# Sequential Mutation of an Antibody Fv Against 4-Oxalocrotonate Tautomerase

The target was 4-oxalocrotonate tautomerase from Spirochaetota, whose residues carry no prefix below: MPVIRISMAPTNAEVKKELIERVTAEAIAVTGVPAIEFTTFIEEYPYDNIGRAGMTMVDYRASLSK

The starting design was an antibody Fv, with heavy-chain residues marked H: and light-chain residues L:, each chain numbered sequentially from its first residue: VH: EVHLQQSGPELVKPGASVKMSCKTSGYIPLGTAIHWMKQSHGKSLEWIGGIILKPVVITYNQKFKVRATLTVGRSSSTAYMDLRSLTSEDSAVYYCVRQDNLTEELTMVWGAGTTVTVSS VL: DIVLTQSPGSLTVSLGQRATISCRASESYTIFGYTFMHWYQQKPGQSPKLLIYRVSNLAFGIPARFNGSGSGTDFALTINPVEADDVATYFCQQFKNGTYTFGGGTKLEIK

Computed backbone of the complex, before any changes:
């Protein structure tokens, strides 16, 4: 069973639905594997759980306004 | 139950283009594709390309890629194939085929075919 | 690219006998345990119809006297017993890396 993992900041359900659908459709077209075999995890992390350049995303974004 | 309705026969001159349609009935699950197959009289089948209806993903046989364009209508229930720069070698029956890609049980439903005749 | 070689090109059998049609692929293809080798039946004047999918699975409504087998590059369709309704041309078809390839066909006739 192929697994697709997408780690990201939180977003709305419509964006997540469309992302799952589009990624799965491309995978079907390339591999021939039916949709039922694909499990997609969207792993949402609060900004305090995401790091960039050694900073949390909260701190990183704040650094851009300087 | 799935039905496919293909557009009627075409008589065209060399160098012309033809645009064929294929309408599918019923619910369209994720990954449902329409494929286009060519069969010249007395010969085997050739795959031209396929289009996943929703979301749209298109794959072409490299042999046909420069002359064929696959599209789908706004409702996602009608697929089209535009075949350009026709020669006498393009005279054939063109089938559309619906492939449901949801489960491991494969479903392939063939249309009745569109006959294209390229006059010399 | 992929070439599917069917043999024989035509086959004549008596009712009740066994018919075996072979399909050899120039390259094998198996992904996540799936082998995409399919068999189609095309009766005179009709569109093709799926008989067997992924080597050995009967399509919906296909009688058990149709059997698919094989692995790697060598595949076969067996019809046993052959009935009058089986007069048709049979095609194998492989999917590999986004593309579809058909064999040249085998015409089955009843003696």

Structures and mutational effects alike were computed from models of the complex, not measured by experiment.

1. The mutation H:Val57Leu lengthened an aliphatic side chain in CDR-H2. The mutant ranked level with the starting design, which remained the running best. H:Val57 had lain against Ala25, Glu26 and Ala29 of the target; H:Leu57 kept the first two but not Ala29, and the neighbouring H:Ile52 also lost its contact with Ala29. The retained greasy contact with Ala25 probably offset these losses.

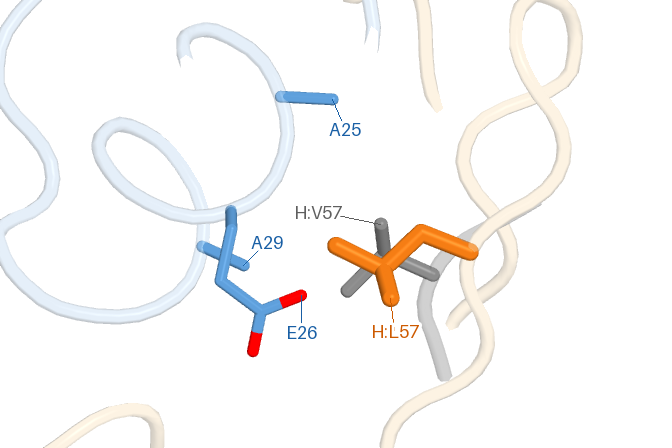
Close-up of H:Val57Leu with target residues Ala25, Glu26 and Ala29; the old side chain is gray, the new one orange and the target's residues blue. These views use one predicted model apiece and draw its polar contacts as dashes; the description keeps to bonds found in a majority of the models.

2. In CDR-L1, the mutation L:Phe32Tyr added a hydroxyl group to an aromatic ring. Predicted binding was essentially unchanged, and the running best stayed as it was. Both L:Phe32 and L:Tyr32 rested against the target's Pro2. The aromatic ring common to both residues was probably what mattered in this contact, with the hydroxyl neither helping nor hurting.

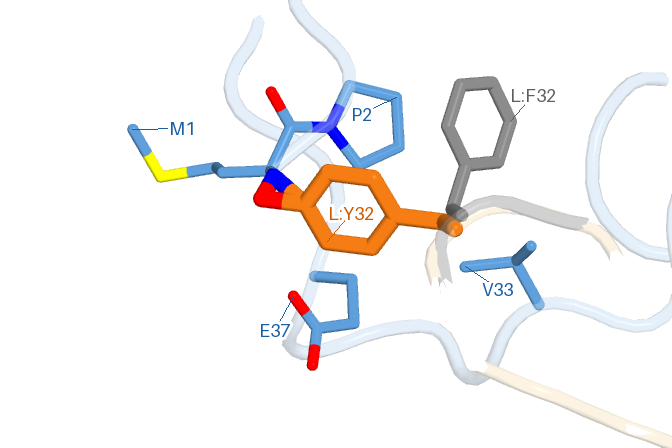
Close-up of L:Phe32Tyr with target residues Met1, Pro2, Val33 and Glu37.

3. The mutation H:Val57Ala returned to CDR-H2, this time shortening the side chain. The mutant was a poorer predicted binder than the running best and was not carried forward. Where H:Val57 had covered Ala25, Glu26 and Ala29, the model could not place H:Ala57 reliably. Alanine was probably too small to fill the space beside the target helix, whereas leucine, also aliphatic but larger, had been tolerated.

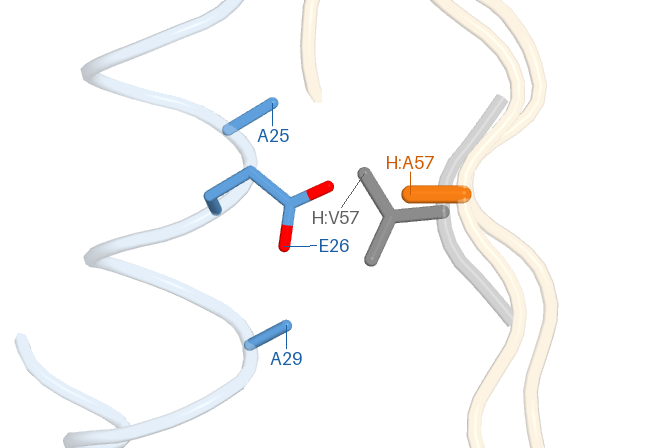
Close-up of H:Val57Ala, laid onto the earlier design's pose, with target residues Ala25, Glu26 and Ala29.

4. The mutation L:Phe95Val replaced an aromatic residue in CDR-L3 with a smaller aliphatic one. The mutant ranked lower, and the running best was retained. L:Phe95 had spread across Val30, Thr31 and Gly32 of the target, while the position of L:Val95 was uncertain in the model. The likely reason is size: valine has much less surface with which to cover this stretch.

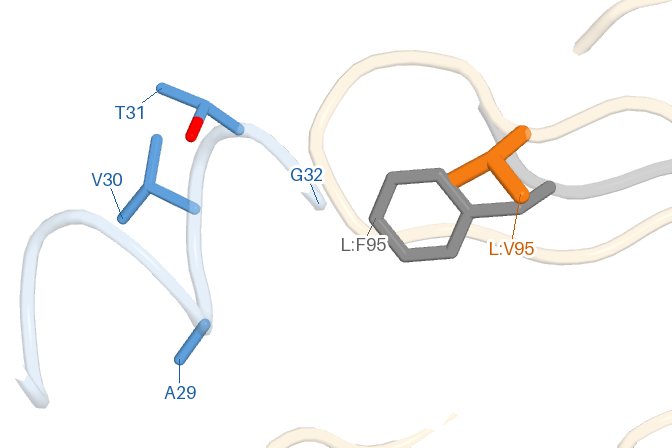
Close-up of L:Phe95Val with target residues Ala29, Val30, Thr31 and Gly32.

5. The mutation H:Leu30Glu put a negative charge into CDR-H1 in place of a greasy side chain. The modelled interface deteriorated severely, and the mutant was discarded. H:Leu30 had sat against the target's Glu21 and Thr24; H:Glu30 had no dependable placement. Repulsion between the new carboxylate and the like-charged Glu21 probably contributed, together with the loss of hydrophobic contact.

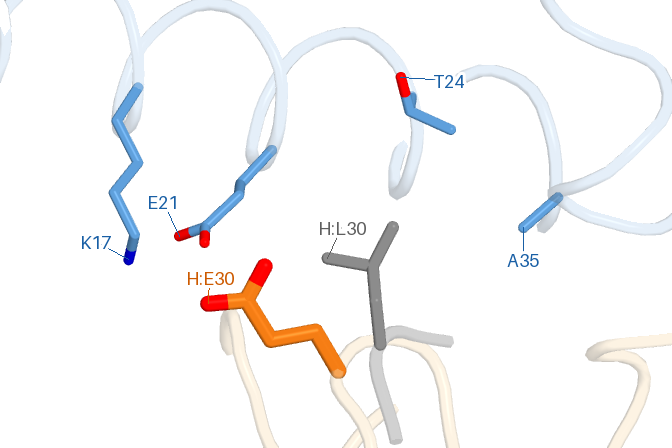
Close-up of H:Leu30Glu, laid onto the earlier design's pose, with target residues Lys17, Glu21, Thr24 and Ala35.

6. The double mutation H:Val57His + H:Thr103Val changed CDR-H2 and CDR-H3 together. The mutant ranked lower than the running best, which was kept. H:Val57 had contacted Ala25, Glu26 and Ala29, and H:Thr103 had only grazed Pro34 and Ile36; neither replacement was confidently positioned. A polar histidine ring may have suited the alanine-lined surface less well than valine, but the pair did not show which mutation was responsible.

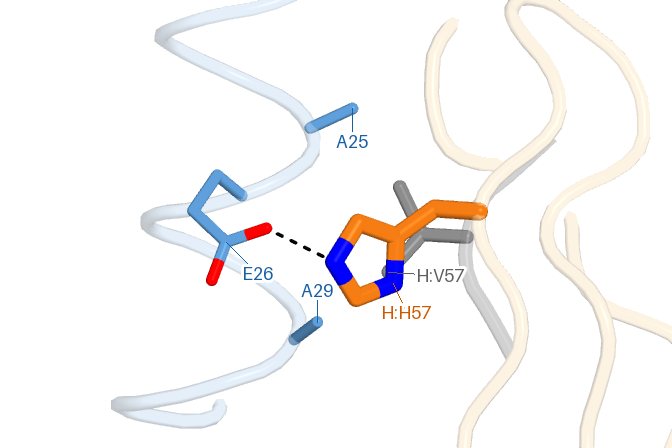
Close-up of H:Val57His with target residues Ala25, Glu26 and Ala29.

7. The double mutation H:Leu30Tyr + L:Phe32Leu exchanged an aliphatic for an aromatic residue in CDR-H1 and did the reverse in CDR-L1. This mutant was a far poorer predicted binder, so the running best did not change. Before mutation, H:Leu30 had touched Glu21 and Thr24, and L:Phe32 had touched Pro2. Neither new side chain was placed with confidence, which suggests that both contacts were weakened, although their separate contributions could not be resolved.

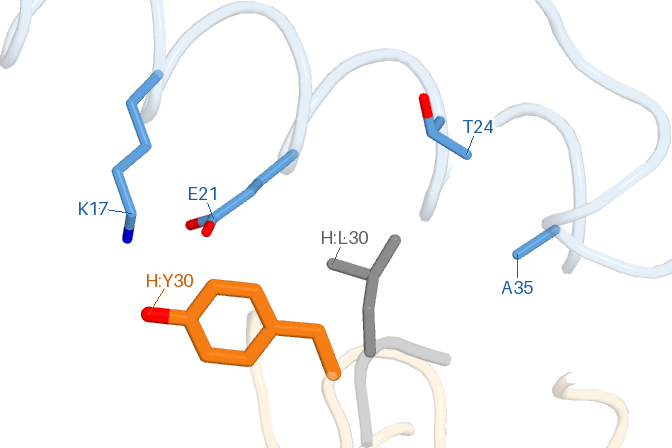
Close-up of H:Leu30Tyr, laid onto the earlier design's pose, with target residues Lys17, Glu21, Thr24 and Ala35.

8. The mutation H:Pro55Phe introduced a large aromatic ring into CDR-H2. The mutant ranked about the same as the running best, which was retained. H:Pro55 had rested on Arg22 and Ala25, whereas H:Phe55 lay against Glu21 and Arg22. Nearby, H:Lys54 gained a salt bridge with Glu21, but L:Tyr29 lost its side-chain hydrogen bond to the backbone of Thr31. These gains and losses plausibly cancelled out.

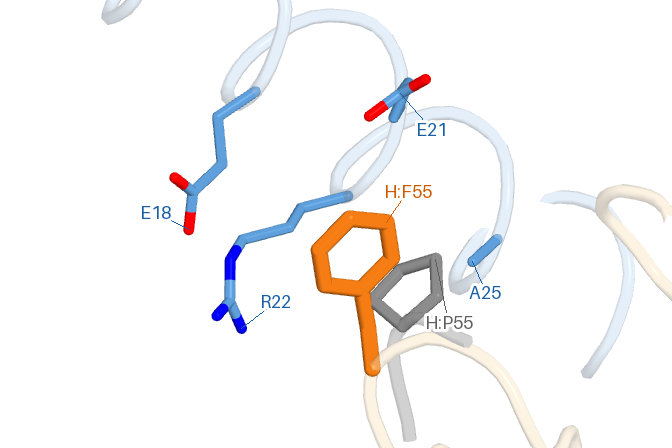
Close-up of H:Pro55Phe with target residues Glu18, Glu21, Arg22 and Ala25.

9. The double mutation H:Leu102Trp + L:Gly98Thr enlarged a side chain in CDR-H3 and another in CDR-L3. Predicted binding fell sharply, and the mutant was rejected. H:Leu102 had been held by a backbone-to-backbone hydrogen bond with the target's Ile36, and L:Gly98 had lain at the edge of Ala29 and Val30. Neither replacement had a trustworthy position. Added bulk at one or both sites was the probable cause, but the two effects were not separated.

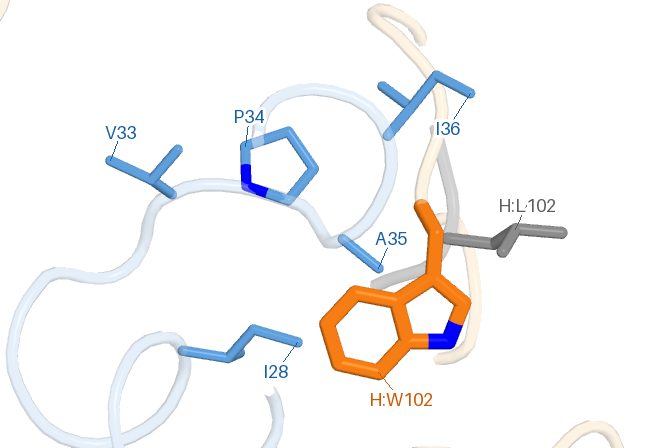
Close-up of H:Leu102Trp, laid onto the earlier design's pose, with target residues Ile28, Val33, Pro34, Ala35 and Ile36.

10. The mutation H:Thr107Asp exchanged a neutral polar residue in CDR-H3 for a negatively charged one. The mutant ranked higher than the starting design and became the running best. Neither H:Thr107 nor H:Asp107 made a lasting contact with the target, so the modelled contacts did not explain the improvement.

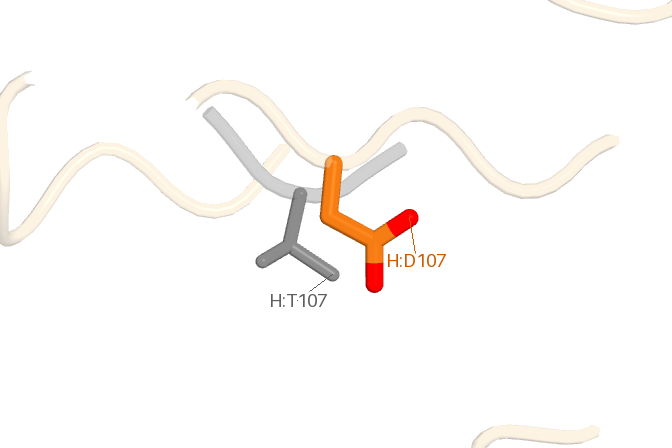
Close-up of H:Thr107Asp, where no target residue is close enough to be drawn.

11. The mutation H:Val57His was examined alone, now in the background containing H:Asp107. The mutant was a poorer predicted binder, and the running best was unchanged. In this background H:Val57 covered Ala25 and Glu26, and the model again left H:His57 without a reliable position. With no accompanying mutation, the result pointed to histidine itself being unfavourable, probably because a polar ring replaced a compact aliphatic group.

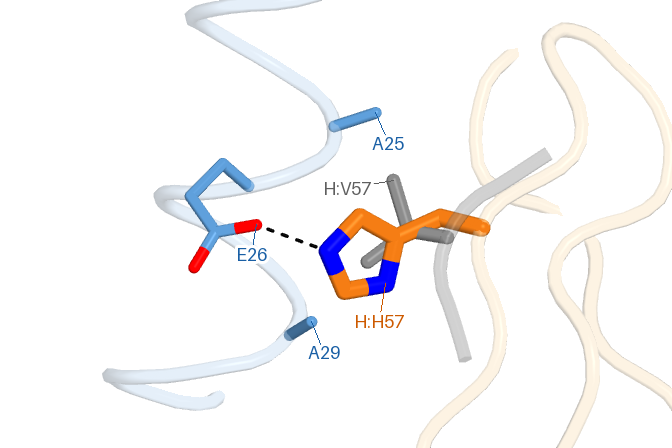
Close-up of H:Val57His with target residues Ala25, Glu26 and Ala29.

12. The double mutation H:Ile52Tyr + L:Phe32Trp placed larger aromatic residues in CDR-H2 and CDR-L1. The mutant ranked level with the running best and was not carried forward. H:Ile52 had touched Ala25, Ile28 and Ala29, but H:Tyr52 kept only Ala29. L:Trp32 extended the original contact with Pro2 to Thr31, Val33 and Phe38. Elsewhere, H:Leu30 exchanged Glu21 for Ala35, and H:Asn101 exchanged Ile28 for Pro34 and a side-chain hydrogen bond to the backbone of Gly32. Contacts gained and lost probably balanced.

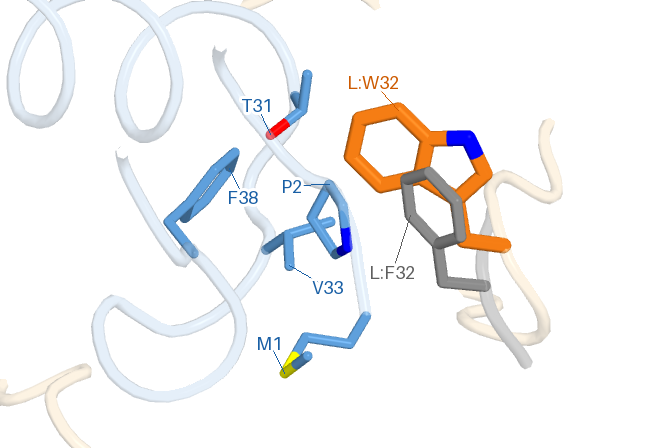
Close-up of L:Phe32Trp with target residues Met1, Pro2, Thr31, Val33 and Phe38.

13. The double mutation H:Leu102Phe + L:Phe36Asn introduced an aromatic residue in CDR-H3 and removed one from CDR-L1. The modelled interface improved, and this mutant became the running best. H:Phe102 kept the backbone-to-backbone hydrogen bonds with Ala35 and Ile36 and added contact with Ala35. L:Phe36 had rested on Gly32; L:Asn36 instead formed a side-chain hydrogen bond to that residue's backbone. H:Asn101 and L:Arg54 gained similar bonds to Gly32, and H:Val57 regained Ala29. Against this, H:Leu30 lost Glu21, H:Asn101 lost Ile28 and L:Tyr29 lost its bond to Thr31. The new polar contacts at Gly32 may have helped, but the pair did not reveal which mutation mattered.

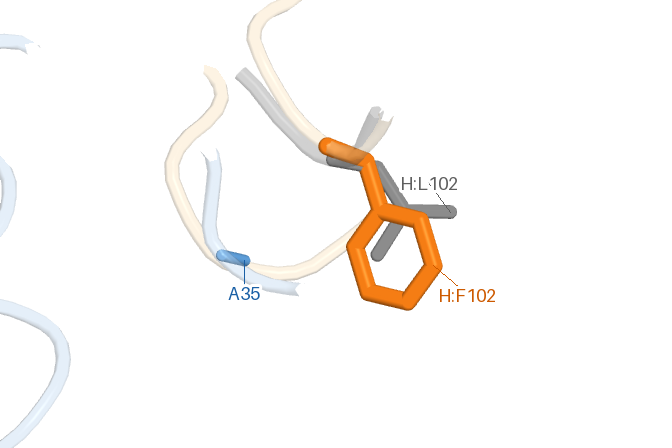
Close-up of H:Leu102Phe with target residue Ala35.

14. The mutation L:Asn97Thr substituted one small polar residue for another in CDR-L3. Predicted binding did not change appreciably, and the running best was retained. Both L:Asn97 and L:Thr97 made only marginal contact with the target's Val30. So slight a contact probably left little for the mutation to alter.

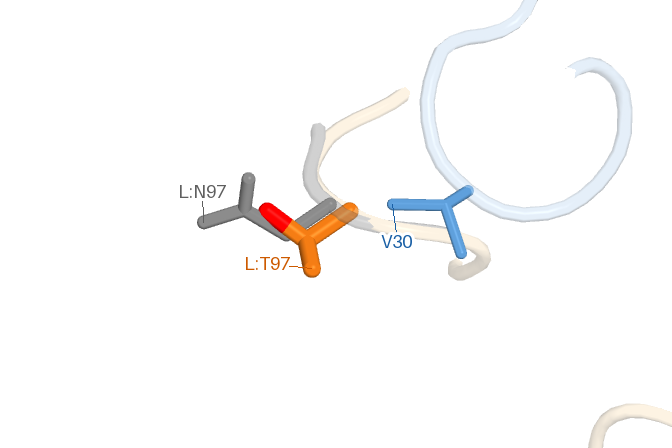
Close-up of L:Asn97Thr with target residue Val30.

15. The mutation L:Arg54Ile replaced a charged residue in CDR-L2 with an aliphatic one. The mutant ranked lower, leaving the running best in place. L:Arg54 had formed a side-chain hydrogen bond to the backbone of Gly32 and lain against Pro34; L:Ile54 held neither contact. H:Asn101 also lost its bond to Gly32, although it regained Ile28, and H:Leu30 regained Glu21. Isoleucine cannot form a side-chain hydrogen bond, which probably accounted for part of the decline.

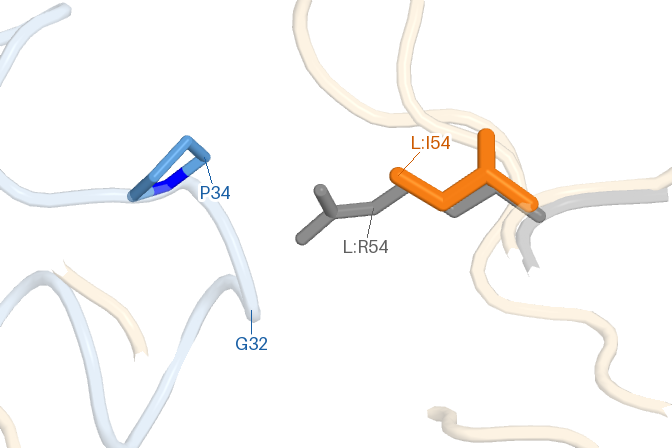
Close-up of L:Arg54Ile with target residues Gly32 and Pro34.

16. The mutation H:Gly31Tyr gave a bare position in CDR-H1 a large aromatic side chain. The mutant was a better predicted binder and became the running best. H:Gly31 had scarcely reached Ile28, whereas H:Tyr31 lay across Glu21, Thr24, Ala25, Ile28 and Ala35. H:Leu30 moved from Thr24 to Glu21 and H:Asn101 regained Ile28, while H:Ile52 gave up Ile28 and Ala29. The broad new aromatic contact probably outweighed those losses.

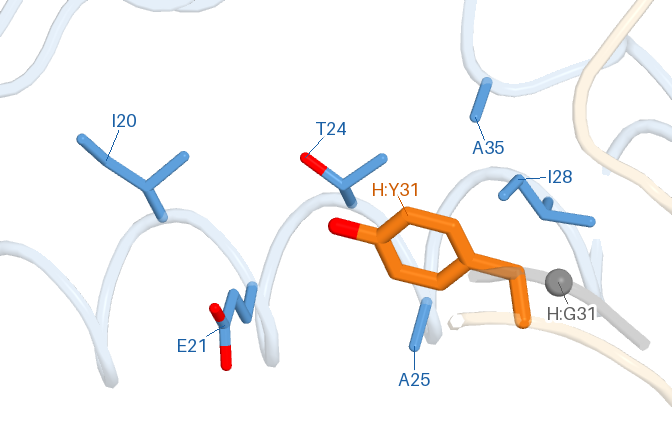
Close-up of H:Gly31Tyr with target residues Ile20, Glu21, Thr24, Ala25, Ile28 and Ala35.

17. The mutation H:Phe102Val reduced an aromatic residue in CDR-H3 to a small aliphatic one. The mutant ranked about the same, and the running best was kept. H:Val102 lost the side-chain contact with Ala35 but preserved the backbone-to-backbone hydrogen bonds with Ala35 and Ile36. Those bonds probably mattered more here than the ring did.

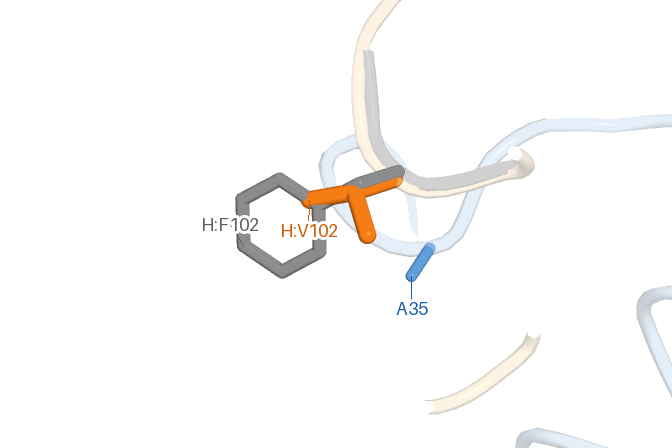
Close-up of H:Phe102Val with target residue Ala35.

18. The double mutation H:Glu104Tyr + L:Tyr29Val removed a charge from CDR-H3 and an aromatic ring from CDR-L1. The mutant ranked lower and was not carried forward. H:Glu104 and H:Tyr104 both made only fringe contact with Pro34 and Ile36. L:Tyr29 had lightly touched Val30 and Thr31, contact that L:Val29 did not maintain, while L:Phe32 gained Thr31. These small changes did not clearly explain the decline, nor could it be assigned to either mutation.

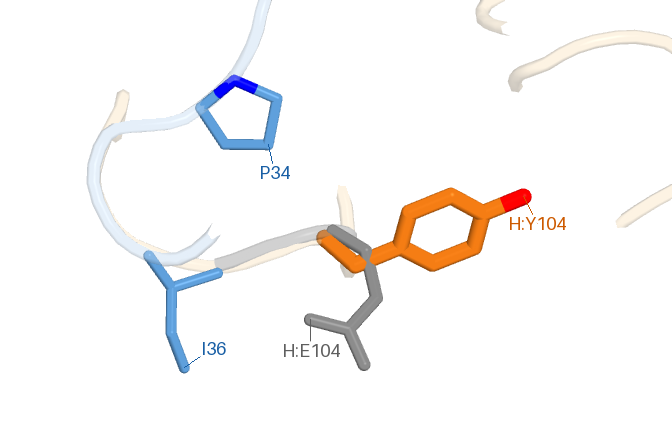
Close-up of H:Glu104Tyr with target residues Pro34 and Ile36.

The overall best was therefore the mutant from the sixteenth trial, carrying H:Thr107Asp, H:Leu102Phe, L:Phe36Asn and H:Gly31Tyr. It ranked far higher than the starting design, with moderate confidence in its modelled interface: VH: EVHLQQSGPELVKPGASVKMSCKTSGYIPLYTAIHWMKQSHGKSLEWIGGIILKPVVITYNQKFKVRATLTVGRSSSTAYMDLRSLTSEDSAVYYCVRQDNFTEELDMVWGAGTTVTVSS VL: DIVLTQSPGSLTVSLGQRATISCRASESYTIFGYTNMHWYQQKPGQSPKLLIYRVSNLAFGIPARFNGSGSGTDFALTINPVEADDVATYFCQQFKNGTYTFGGGTKLEIK

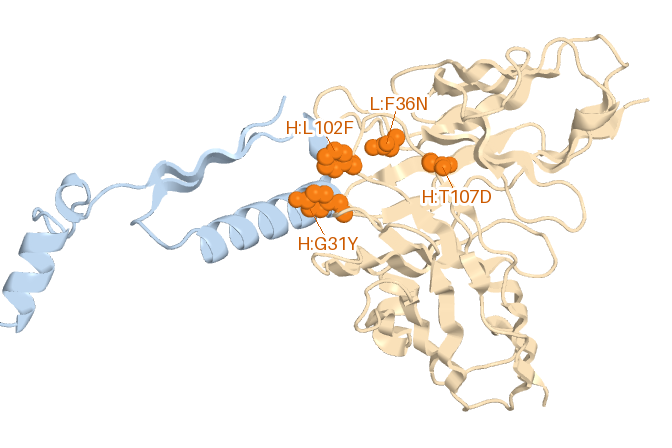
The whole final complex, with the target in pale blue, the binder in pale orange and the side chains that differ from the start shown as orange spheres.

Taken together, the predictions favored a binder that covered the target helix around Glu21 to Ala29 with well-sized hydrophobic and aromatic side chains, and met the following loop with aromatic contacts and hydrogen bonds. At H:31, a large aromatic residue was favored over glycine. At H:57, valine or leucine suited the surface around Ala25, while alanine appeared too small and histidine too polar. Leucine was the best residue tried at H:30; glutamate, close to the target's Glu21, should be avoided, and tyrosine looked doubtful, though it was tested only alongside another mutation.

On the light chain, phenylalanine was favored over valine at L:95, where it covered Val30 to Gly32. An aromatic residue appeared suitable at L:32 beside Pro2, with the evidence for tryptophan and against leucine coming only from double mutants. Asparagine at L:36 and arginine at L:54 could both bond to the backbone of Gly32. The benefit of the asparagine was never isolated, however, and the arginine contact was not among the main contacts of the final model.

At H:102, leucine, phenylalanine and valine were all compatible with backbone pairing to the target's Ala35 and Ile36; tryptophan there, or threonine at L:98, carried a risk that was not resolved between them. Aspartate at H:107 was favored without an explanation from contacts. L:Ile31 and L:Tyr34 also contributed to the final modelled interface, against Thr31 and around Val33 to Glu37 respectively, but neither was mutated, so their requirements remained untested.